Editing an antibody against a bacterial DUF493 protein

The target is a bacterial protein containing a DUF493 domain. Its binding site combines helix, strand and loop, with charged side chains beside hydrophobic ones.

Target sequence: MIDTEFRSEERFARLSIAYDTAEEKECVSSHVDSIIAKYARKPEEIYTTKVANGKEVLVIEYHDCDRQTGDIFEEIMKSLNITCCS

Starting antibody Fv, heavy and light variable domains: VH: QVQLVQSGAEVKKPGASVKVSCKASGYNFTDYPIHWVRQAPGQGLEWMGETRSVPSLITYNEKFKGKATMTRDTSTSTAYMELSSLRSEDTAVYYCTILPGPKNPENYWGQGTLVTVSS VL: DIVMTQTPLSLSVTPGQPASISCRSSQSIENSNGNILLEWYLQKPGQSPKLLIYKVSNRYSGVPDRFSGSGSGTGFTLKISRVEAEDVGVYYCFQSTYYPLTFGGGTKLEIK

Computed backbone of the complex, before any changes:
Amino acid sequence: MIDTEFRSEERFARLSIAYDTAEEKECVSSHVDSIIAKYARKPEEIYTTKVANGKEVLVIEYHDCDRQTGDIFEEIMKSLNITCCS
Amino acid sequence: QVQLVQSGAEVKKPGASVKVSCKASGYNFTDYPIHWVRQAPGQGLEWMGETRSVPSLITYNEKFKGKATMTRDTSTSTAYMELSSLRSEDTAVYYCTILPGPKNPENYWGQGTLVTVSS
Amino acid sequence: DIVMTQTPLSLSVTPGQPASISCRSSQSIENSNGNILLEWYLQKPGQSPKLLIYKVSNRYSGVPDRFSGSGSGTGFTLKISRVEAEDVGVYYCFQSTYYPLTFGGGTKLEIK
């Protein structure tokens, strides 16, 4: 199952995307890369890590408060819900 | 044809809560963020926050975190803003609005909802 | 937070004369894509705000061509080439590039 968490602070916006399988990982990575490529604004950080429950997550961070980051995260979350959850 | 129609004026006592509704019509409700703006009597405009079609993507003005809770009901095309622990300083007109973005020039305002907090 | 400072706080204009309202941001409101989401609104007495100008210089649909916007960096201007009685109200600049989105303090336009 693919789950997402959004967190924002003054100069910081993060989307964390958790997945269980290699198929989910590939779907998530492919869609995230495709969507980010559409925008001149690139994330400062994009990486994978493990959270407390042992799941692997893809983390996307923007180190500003640009309103357009909300558009990018919304597009990612909508795309994953339609495409990677089937 | 796009319309944002807000719920009617409210009079509340300090400590109460109020939930303002904003019913959208004339467009696909999930296509645009809904923003909330307040205006205290005789004062300027103040942006309160933004909701998006993804429920967890809510951005609050830090000033209103803990005071305002913004939600959406897609099945009724209605956005809501709840104000808690009302104080006299919360007396204002509250607007819902669709604001221009980088790609979207659209702008629509609700008619405003006066919330009066008095003892 | 980006502070938007409007000047003057009020102005009184003879009908048919020009008016100019300035808005200064405390820092750049241009994003990495080159977008400057700077808007001008008019709020007539008893009404919701109405958009006049978006993205610095684009007139919104239905806005008369006597309204124009300009600016770059941190300085922005709304000009009214010939003020009419219907232009009375409070003008707000607004930046919507960066969270939190912020309005200027407003400029009251009156007819003298």

Numbering is sequential along each chain. Antibody residues are marked heavy or light, and all others belong to the target. The site includes Phe6 on a strand, a stretch from Lys38 to Arg41, and loop residues Cys65 and Asp66, which lead into a helical face from Arg67 to Lys78.

All structures and binding effects here are computed, not measured. Each variant is compared with the parent, the best design so far.

What happens with heavy E50N, heavy P100S and light T97L? Heavy Glu50 forms a salt bridge with Arg67, which heavy Pro100 and light Thr97 hydrogen-bond through their backbones.

Result: Predicted binding is reduced. Both backbone bonds survive and light Leu97 meets Asp66, but neutral heavy Asn50 loses the salt bridge, a plausible cost.

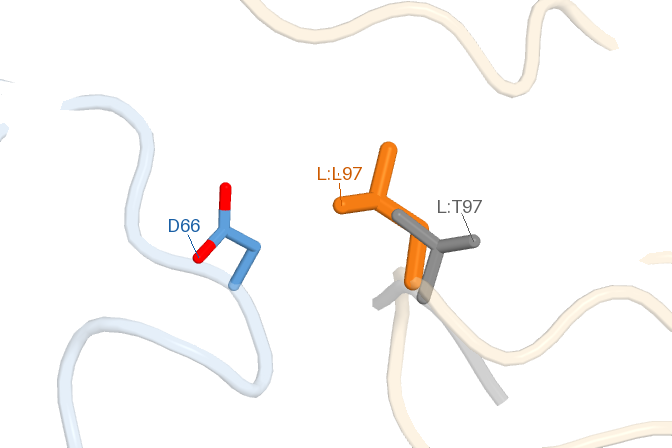
Light T97L beside Asp66, with the old side chain gray, the new one orange and target residues blue. Each close-up shows one of several predicted models, with close polar atoms joined by dashes; only those that persist from model to model count as bonds in the text.

How do heavy L99P and G101M fare? Both original CDR-H3 residues only graze Arg67.

Result: The variant is inferior by the score. Neither replacement gains a hold, while light Asn33 and light Tyr99 lose hydrogen bonds to the target backbone. A reshaped CDR-H3 may disturb its neighbours.

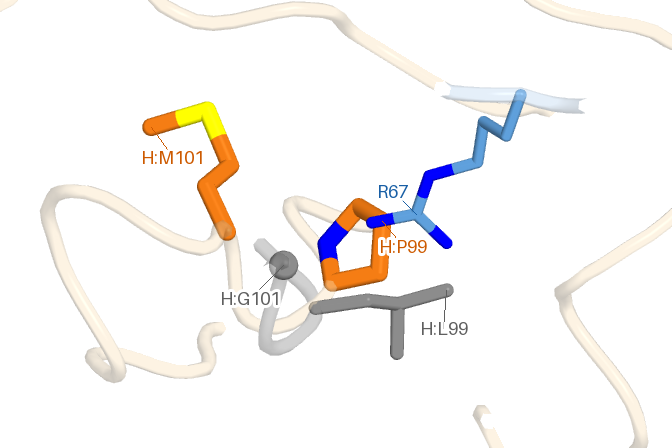
Heavy L99P and G101M near Arg67.

What about heavy L99Y alone, at that same marginal contact with Arg67?

Result: The predicted effect is negative. The tyrosine stays peripheral, and heavy Glu50 loses its salt bridge to Arg67, perhaps because the ring crowds the surrounding residues.

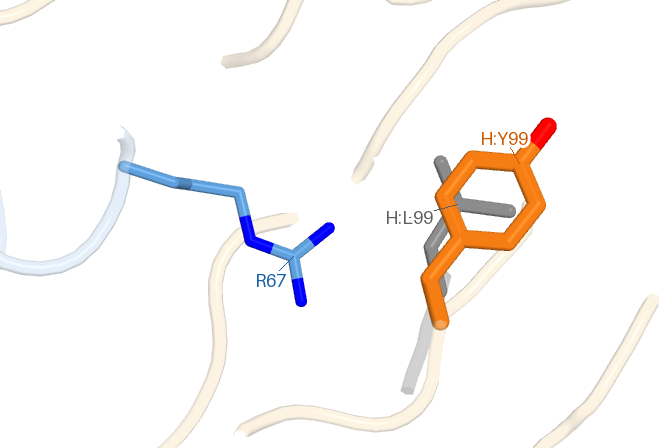
Heavy L99Y near Arg67.

What follows from heavy E50T with light N31T and T97Y? Heavy Glu50 pairs with Arg67, light Asn31 hydrogen-bonds Asp66, and light Thr97 bonds to the Arg67 backbone.

Result: This variant is less likely to bind, by the model. Light Tyr97 adds contact with Asp66 and Gln68, but neither new threonine holds the target. The lost polar partnerships probably outweigh the added surface.

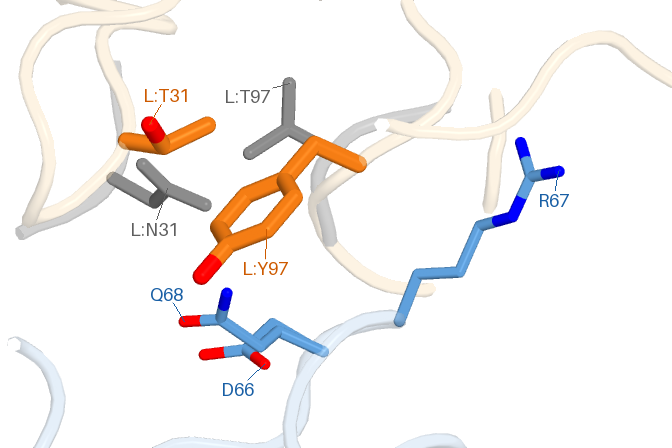
Light T97Y and N31T with Asp66, Arg67 and Gln68.

How does light N31H do on its own? This CDR-L1 asparagine rests against Asp66 and hydrogen-bonds it.

Result: It is inferior by the score. Histidine keeps the bond but loses the close fit, and light Asn33 lets go of Arg41 and Gln68. The larger ring may unsettle the loop.

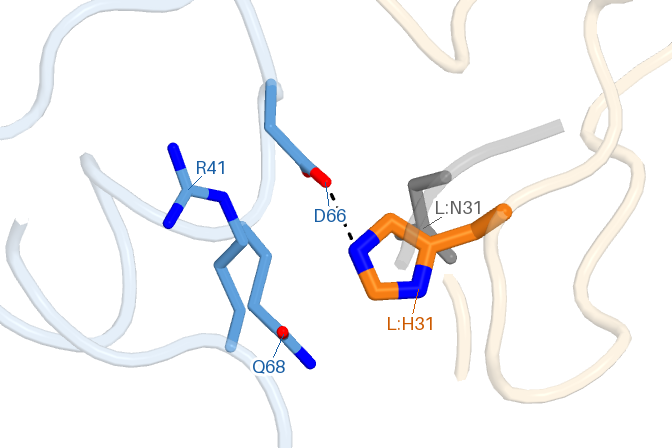
Light N31H with Arg41, Asp66 and Gln68.

What does heavy S56P do in CDR-H2, where the serine makes only glancing contact with Phe6 and Met77?

Result: Predicted binding is improved, and this becomes the parent. The pose shifts, bringing heavy Pro55 and Pro56 against Phe6. Heavy Asp31 gains a salt bridge to Lys78, though heavy Ser53 loses its bonds to Glu74. Proline probably stiffens the loop while giving the aromatic ring a nonpolar partner.

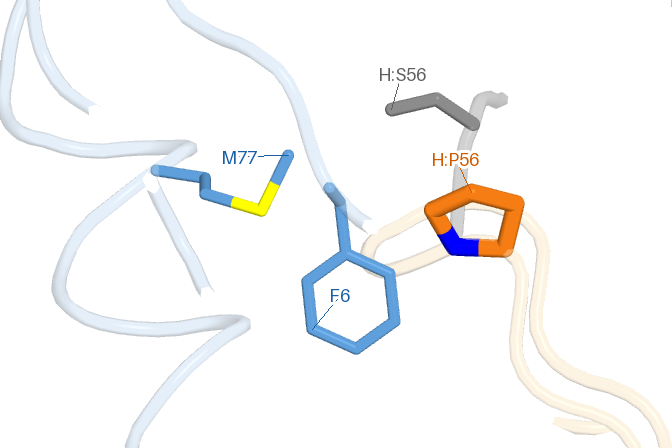
Heavy S56P with Phe6 and Met77.

Where do heavy D31T, heavy R52Q and light S32A lead? Heavy Asp31 pairs with Lys78, heavy Arg52 pairs with Asp71 and Glu74, and light Ser32 hydrogen-bonds Gln68.

Result: The predicted effect is negative. Those interactions all vanish, although heavy Gln52 still lies against Gly70. Removing charges that complement the helix is the likeliest cause.

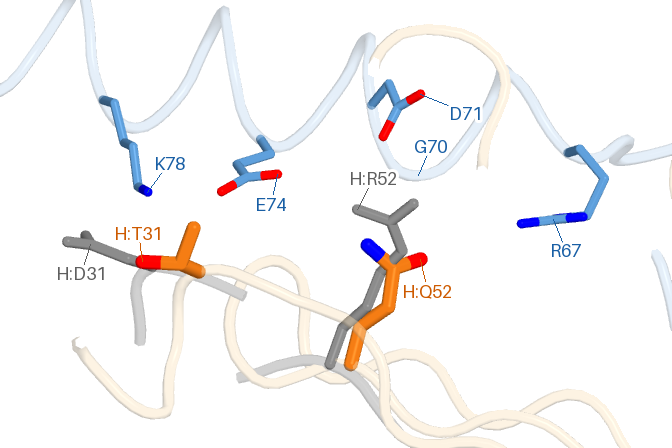
Heavy R52Q and D31T with Gly70, Asp71, Glu74 and Lys78.

What of heavy L57M with light S32D? The leucine touches Phe6, and the serine bonds to Gln68.

Result: The variant is superior by the score, and both edits carry forward. Flexible heavy Met57 reaches Cys65 as well as Phe6, while light Asp32 settles against Ala40 and Arg41. An acid may suit that basic stretch, but either edit could supply the gain.

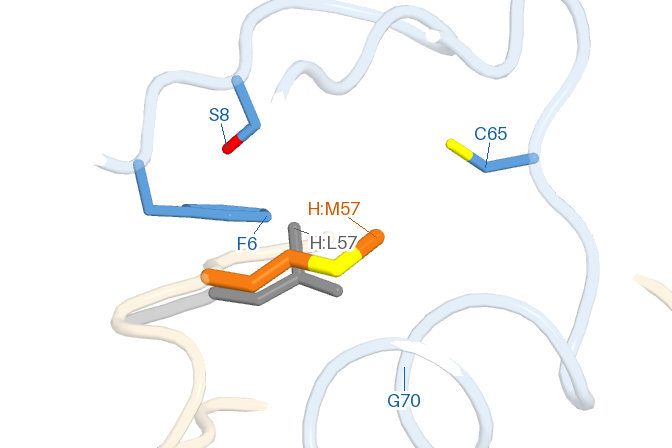
Heavy L57M with Phe6, Ser8, Cys65 and Gly70.

How do heavy T30V, heavy P102I and light N33D fare together? Heavy Thr30 bonds to Lys78 through its backbone, heavy Pro102 touches Gln68, and light Asn33 bonds to the Ala40 backbone.

Result: The model makes this variant more likely to bind, so all three edits stay. Heavy Val30 has no lasting contact, and heavy Ile102 still meets Gln68. Light Asp33 nestles among Tyr39, Ala40 and Gln68 and bonds to the backbone of Ala40 and Arg41, while light Asn31 bonds to Asp66 and Gln68. A carboxylate accepts hydrogen bonds well from backbone NH groups, so this network may explain the gain, though no edit is isolated.

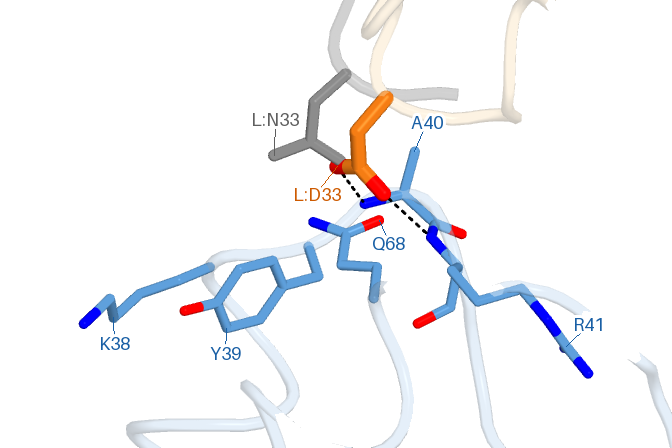
Light N33D with Tyr39, Ala40, Arg41 and Gln68.

What comes of heavy H35K, heavy V54L and light D33S? Heavy His35 skims Arg67, heavy Val54 contacts Glu74 and Met77, and light Asp33 grips the Ala40 and Arg41 backbone.

Result: Predicted binding is greatly reduced. Heavy Lys35 puts positive charge beside Arg67, and heavy Leu54 trades Glu74 for Lys78. Light Ser33 bonds to Ala40 and Gln68 but loses Arg41. Repulsion and a looser CDR-L1 may both contribute.

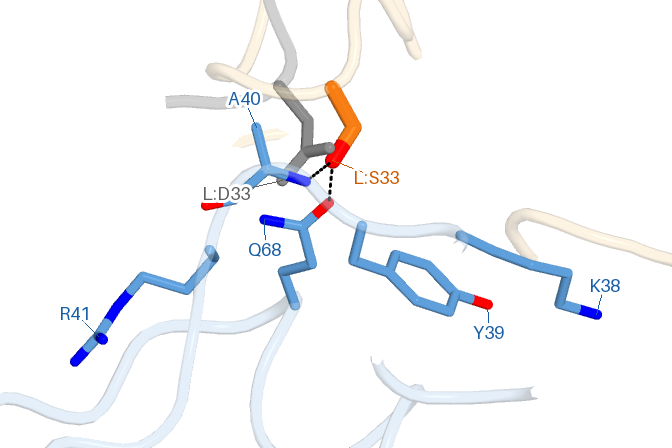
Light D33S with Tyr39, Ala40, Arg41 and Gln68.

And light D33T alone, replacing the aspartate at those same backbone contacts?

Result: It is inferior by the score. Threonine touches Tyr39 and bonds to Gln68, but both backbone bonds go, and light Asn31 releases Asp66 and Gln68. The aspartate appears to position its neighbour too.

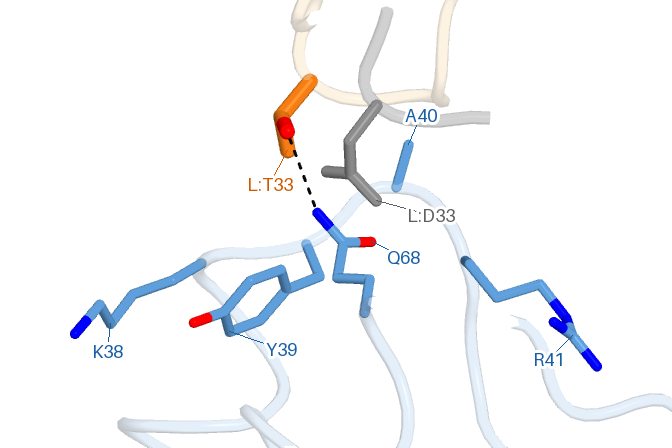
Light D33T with Tyr39, Ala40, Arg41 and Gln68.

What happens with heavy P100N and light N31S and D32N? Heavy Pro100 bonds to Arg67 through its backbone, light Asn31 bonds to Asp66 and Gln68, and light Asp32 lies against Ala40 and Arg41.

Result: The predicted effect is strongly negative. The backbone bond persists, but both light replacements make only faint contact. Shortening one side chain and neutralizing the next probably loosens CDR-L1.

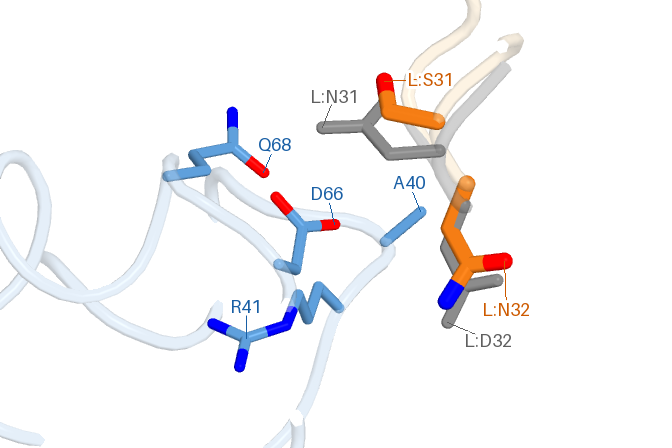
Light D32N and N31S with Ala40, Arg41, Asp66 and Gln68.

How about heavy H35F, heavy R52Y and light D33A? Heavy His35 is at the fringe of Arg67, heavy Arg52 pairs with Asp71 and Glu74, and light Asp33 bonds to Ala40 and Arg41.

Result: The variant is far less likely to bind, by the model, which finds no reliable placement for it. New contacts cannot be read, but tyrosine and alanine lack the charges that served two separate patches.

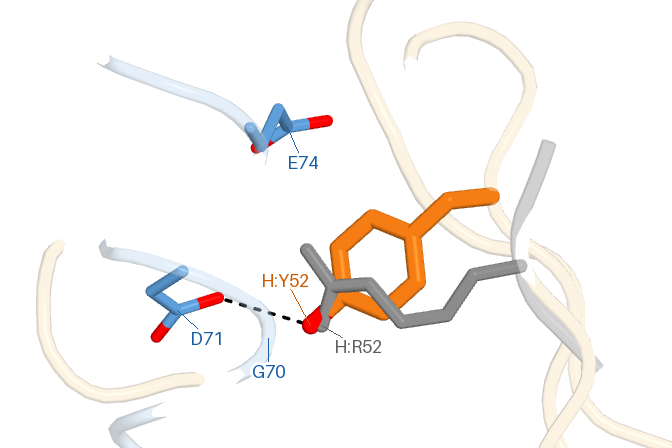
Heavy R52Y with Gly70, Asp71 and Glu74.

What do heavy R52S, heavy G101W and light D33Q bring? The arginine and aspartate hold the contacts just described, while the glycine hardly reaches Arg67.

Result: Predicted binding is sharply reduced. Heavy Trp101 spreads over Arg67, Gln68 and Asp71, hydrogen-bonding the last. However, heavy Ser52 loses the helix and light Gln33 bonds only to Gln68. The tryptophan apparently cannot make up for those losses.

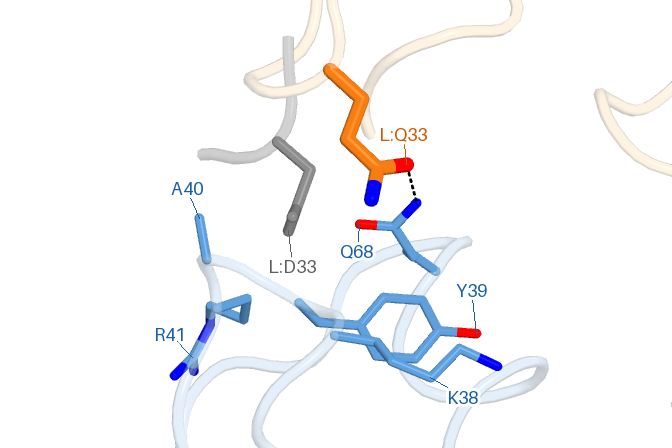
Light D33Q with Tyr39, Ala40, Arg41 and Gln68.

What does light D32E do, lengthening the acid that rests on Ala40 and Arg41?

Result: Predicted binding is essentially unchanged, and the parent stays. Glutamate keeps both contacts and adds a salt bridge to Arg41. The cost of ordering a longer side chain may offset that bond.

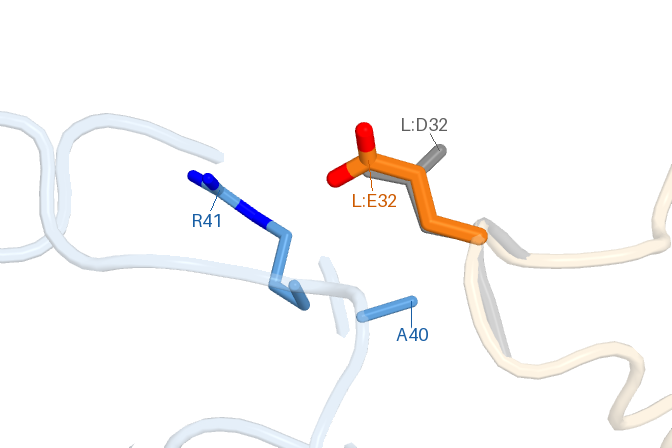
Light D32E with Ala40 and Arg41.

How do heavy P55A and light L101N fare? Heavy Pro55 sits among Phe6, Gly70, Phe73 and Glu74, and light Leu101, in CDR-L3, lies along Arg67.

Result: The variant is inferior by the score. Heavy Ala55 contacts only Met77, light Asn101 has no stable contact, and heavy Pro56 leaves Phe6. Losing proline's shape and rigidity may dislodge CDR-H2.

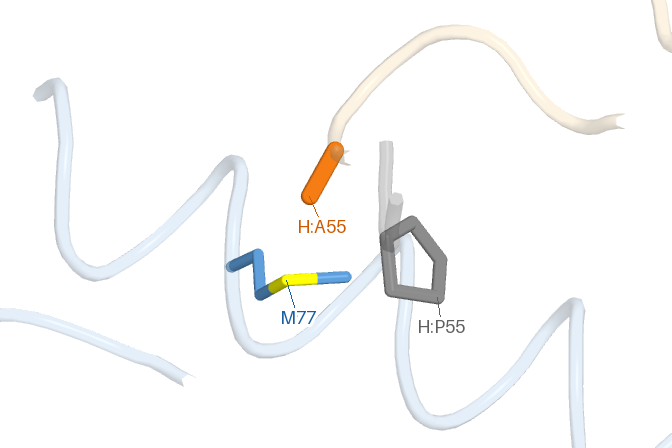
Heavy P55A near Met77, with the old binder laid onto the new pose.

What if light L101N comes with heavy P100L instead? Both original residues contact Arg67, the leucine by its side chain and the proline by its backbone.

Result: The predicted effect is about neutral, so neither edit is kept. Heavy Leu100 preserves the backbone bond, while light Asn101 just brushes Arg67. This points to heavy P55A as the previous variant's main liability, unless heavy P100L compensates here.

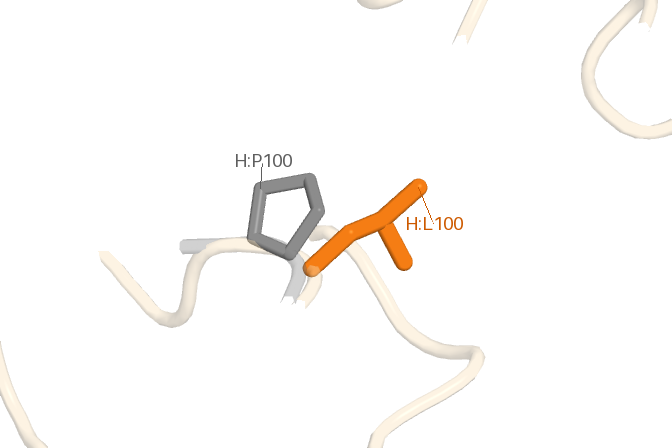
Heavy P100L, with no target residue close enough to be drawn.

The best design overall carries heavy T30V, S56P, L57M and P102I with light S32D and N33D. It is far superior to the start by the score, and its interface is predicted with confidence.

Final sequence: VH: QVQLVQSGAEVKKPGASVKVSCKASGYNFVDYPIHWVRQAPGQGLEWMGETRSVPPMITYNEKFKGKATMTRDTSTSTAYMELSSLRSEDTAVYYCTILPGIKNPENYWGQGTLVTVSS VL: DIVMTQTPLSLSVTPGQPASISCRSSQSIENDDGNILLEWYLQKPGQSPKLLIYKVSNRYSGVPDRFSGSGSGTGFTLKISRVEAEDVGVYYCFQSTYYPLTFGGGTKLEIK

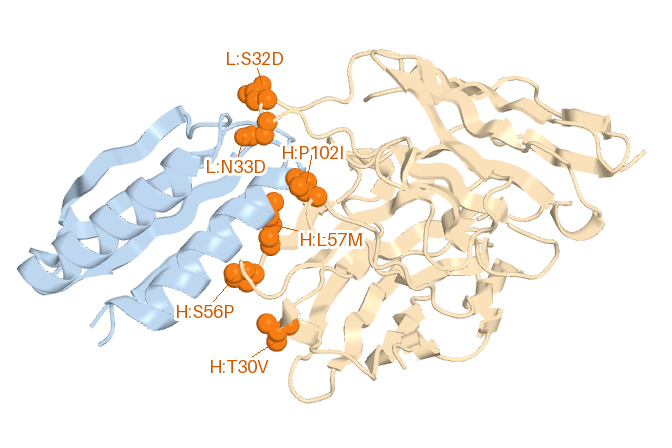
The whole final complex, with the target pale blue, the binder pale orange and side chains that differ from the start as orange spheres.

What, then, does this target want? The predictions favor complementary charges along its helix: heavy Glu50 for Arg67, heavy Arg52 for Asp71 and Glu74, and heavy Asp31 for Lys78. Arg67 is also held by light CDR-L3 and the backbone at heavy position 100. Around Phe6, they favor a rigid, nonpolar surface from heavy Pro55 and Pro56, with heavy Met57 alongside.

In CDR-L1, they favor light Asn31 for Asp66 and Gln68, either acid at light position 32, and light Asp33 against the backbone of Ala40 and Arg41. They weigh against neutralizing these charged residues, adding positive charge beside Arg67, placing tyrosine at heavy position 99, and trading well-placed polar bonds for extra bulk.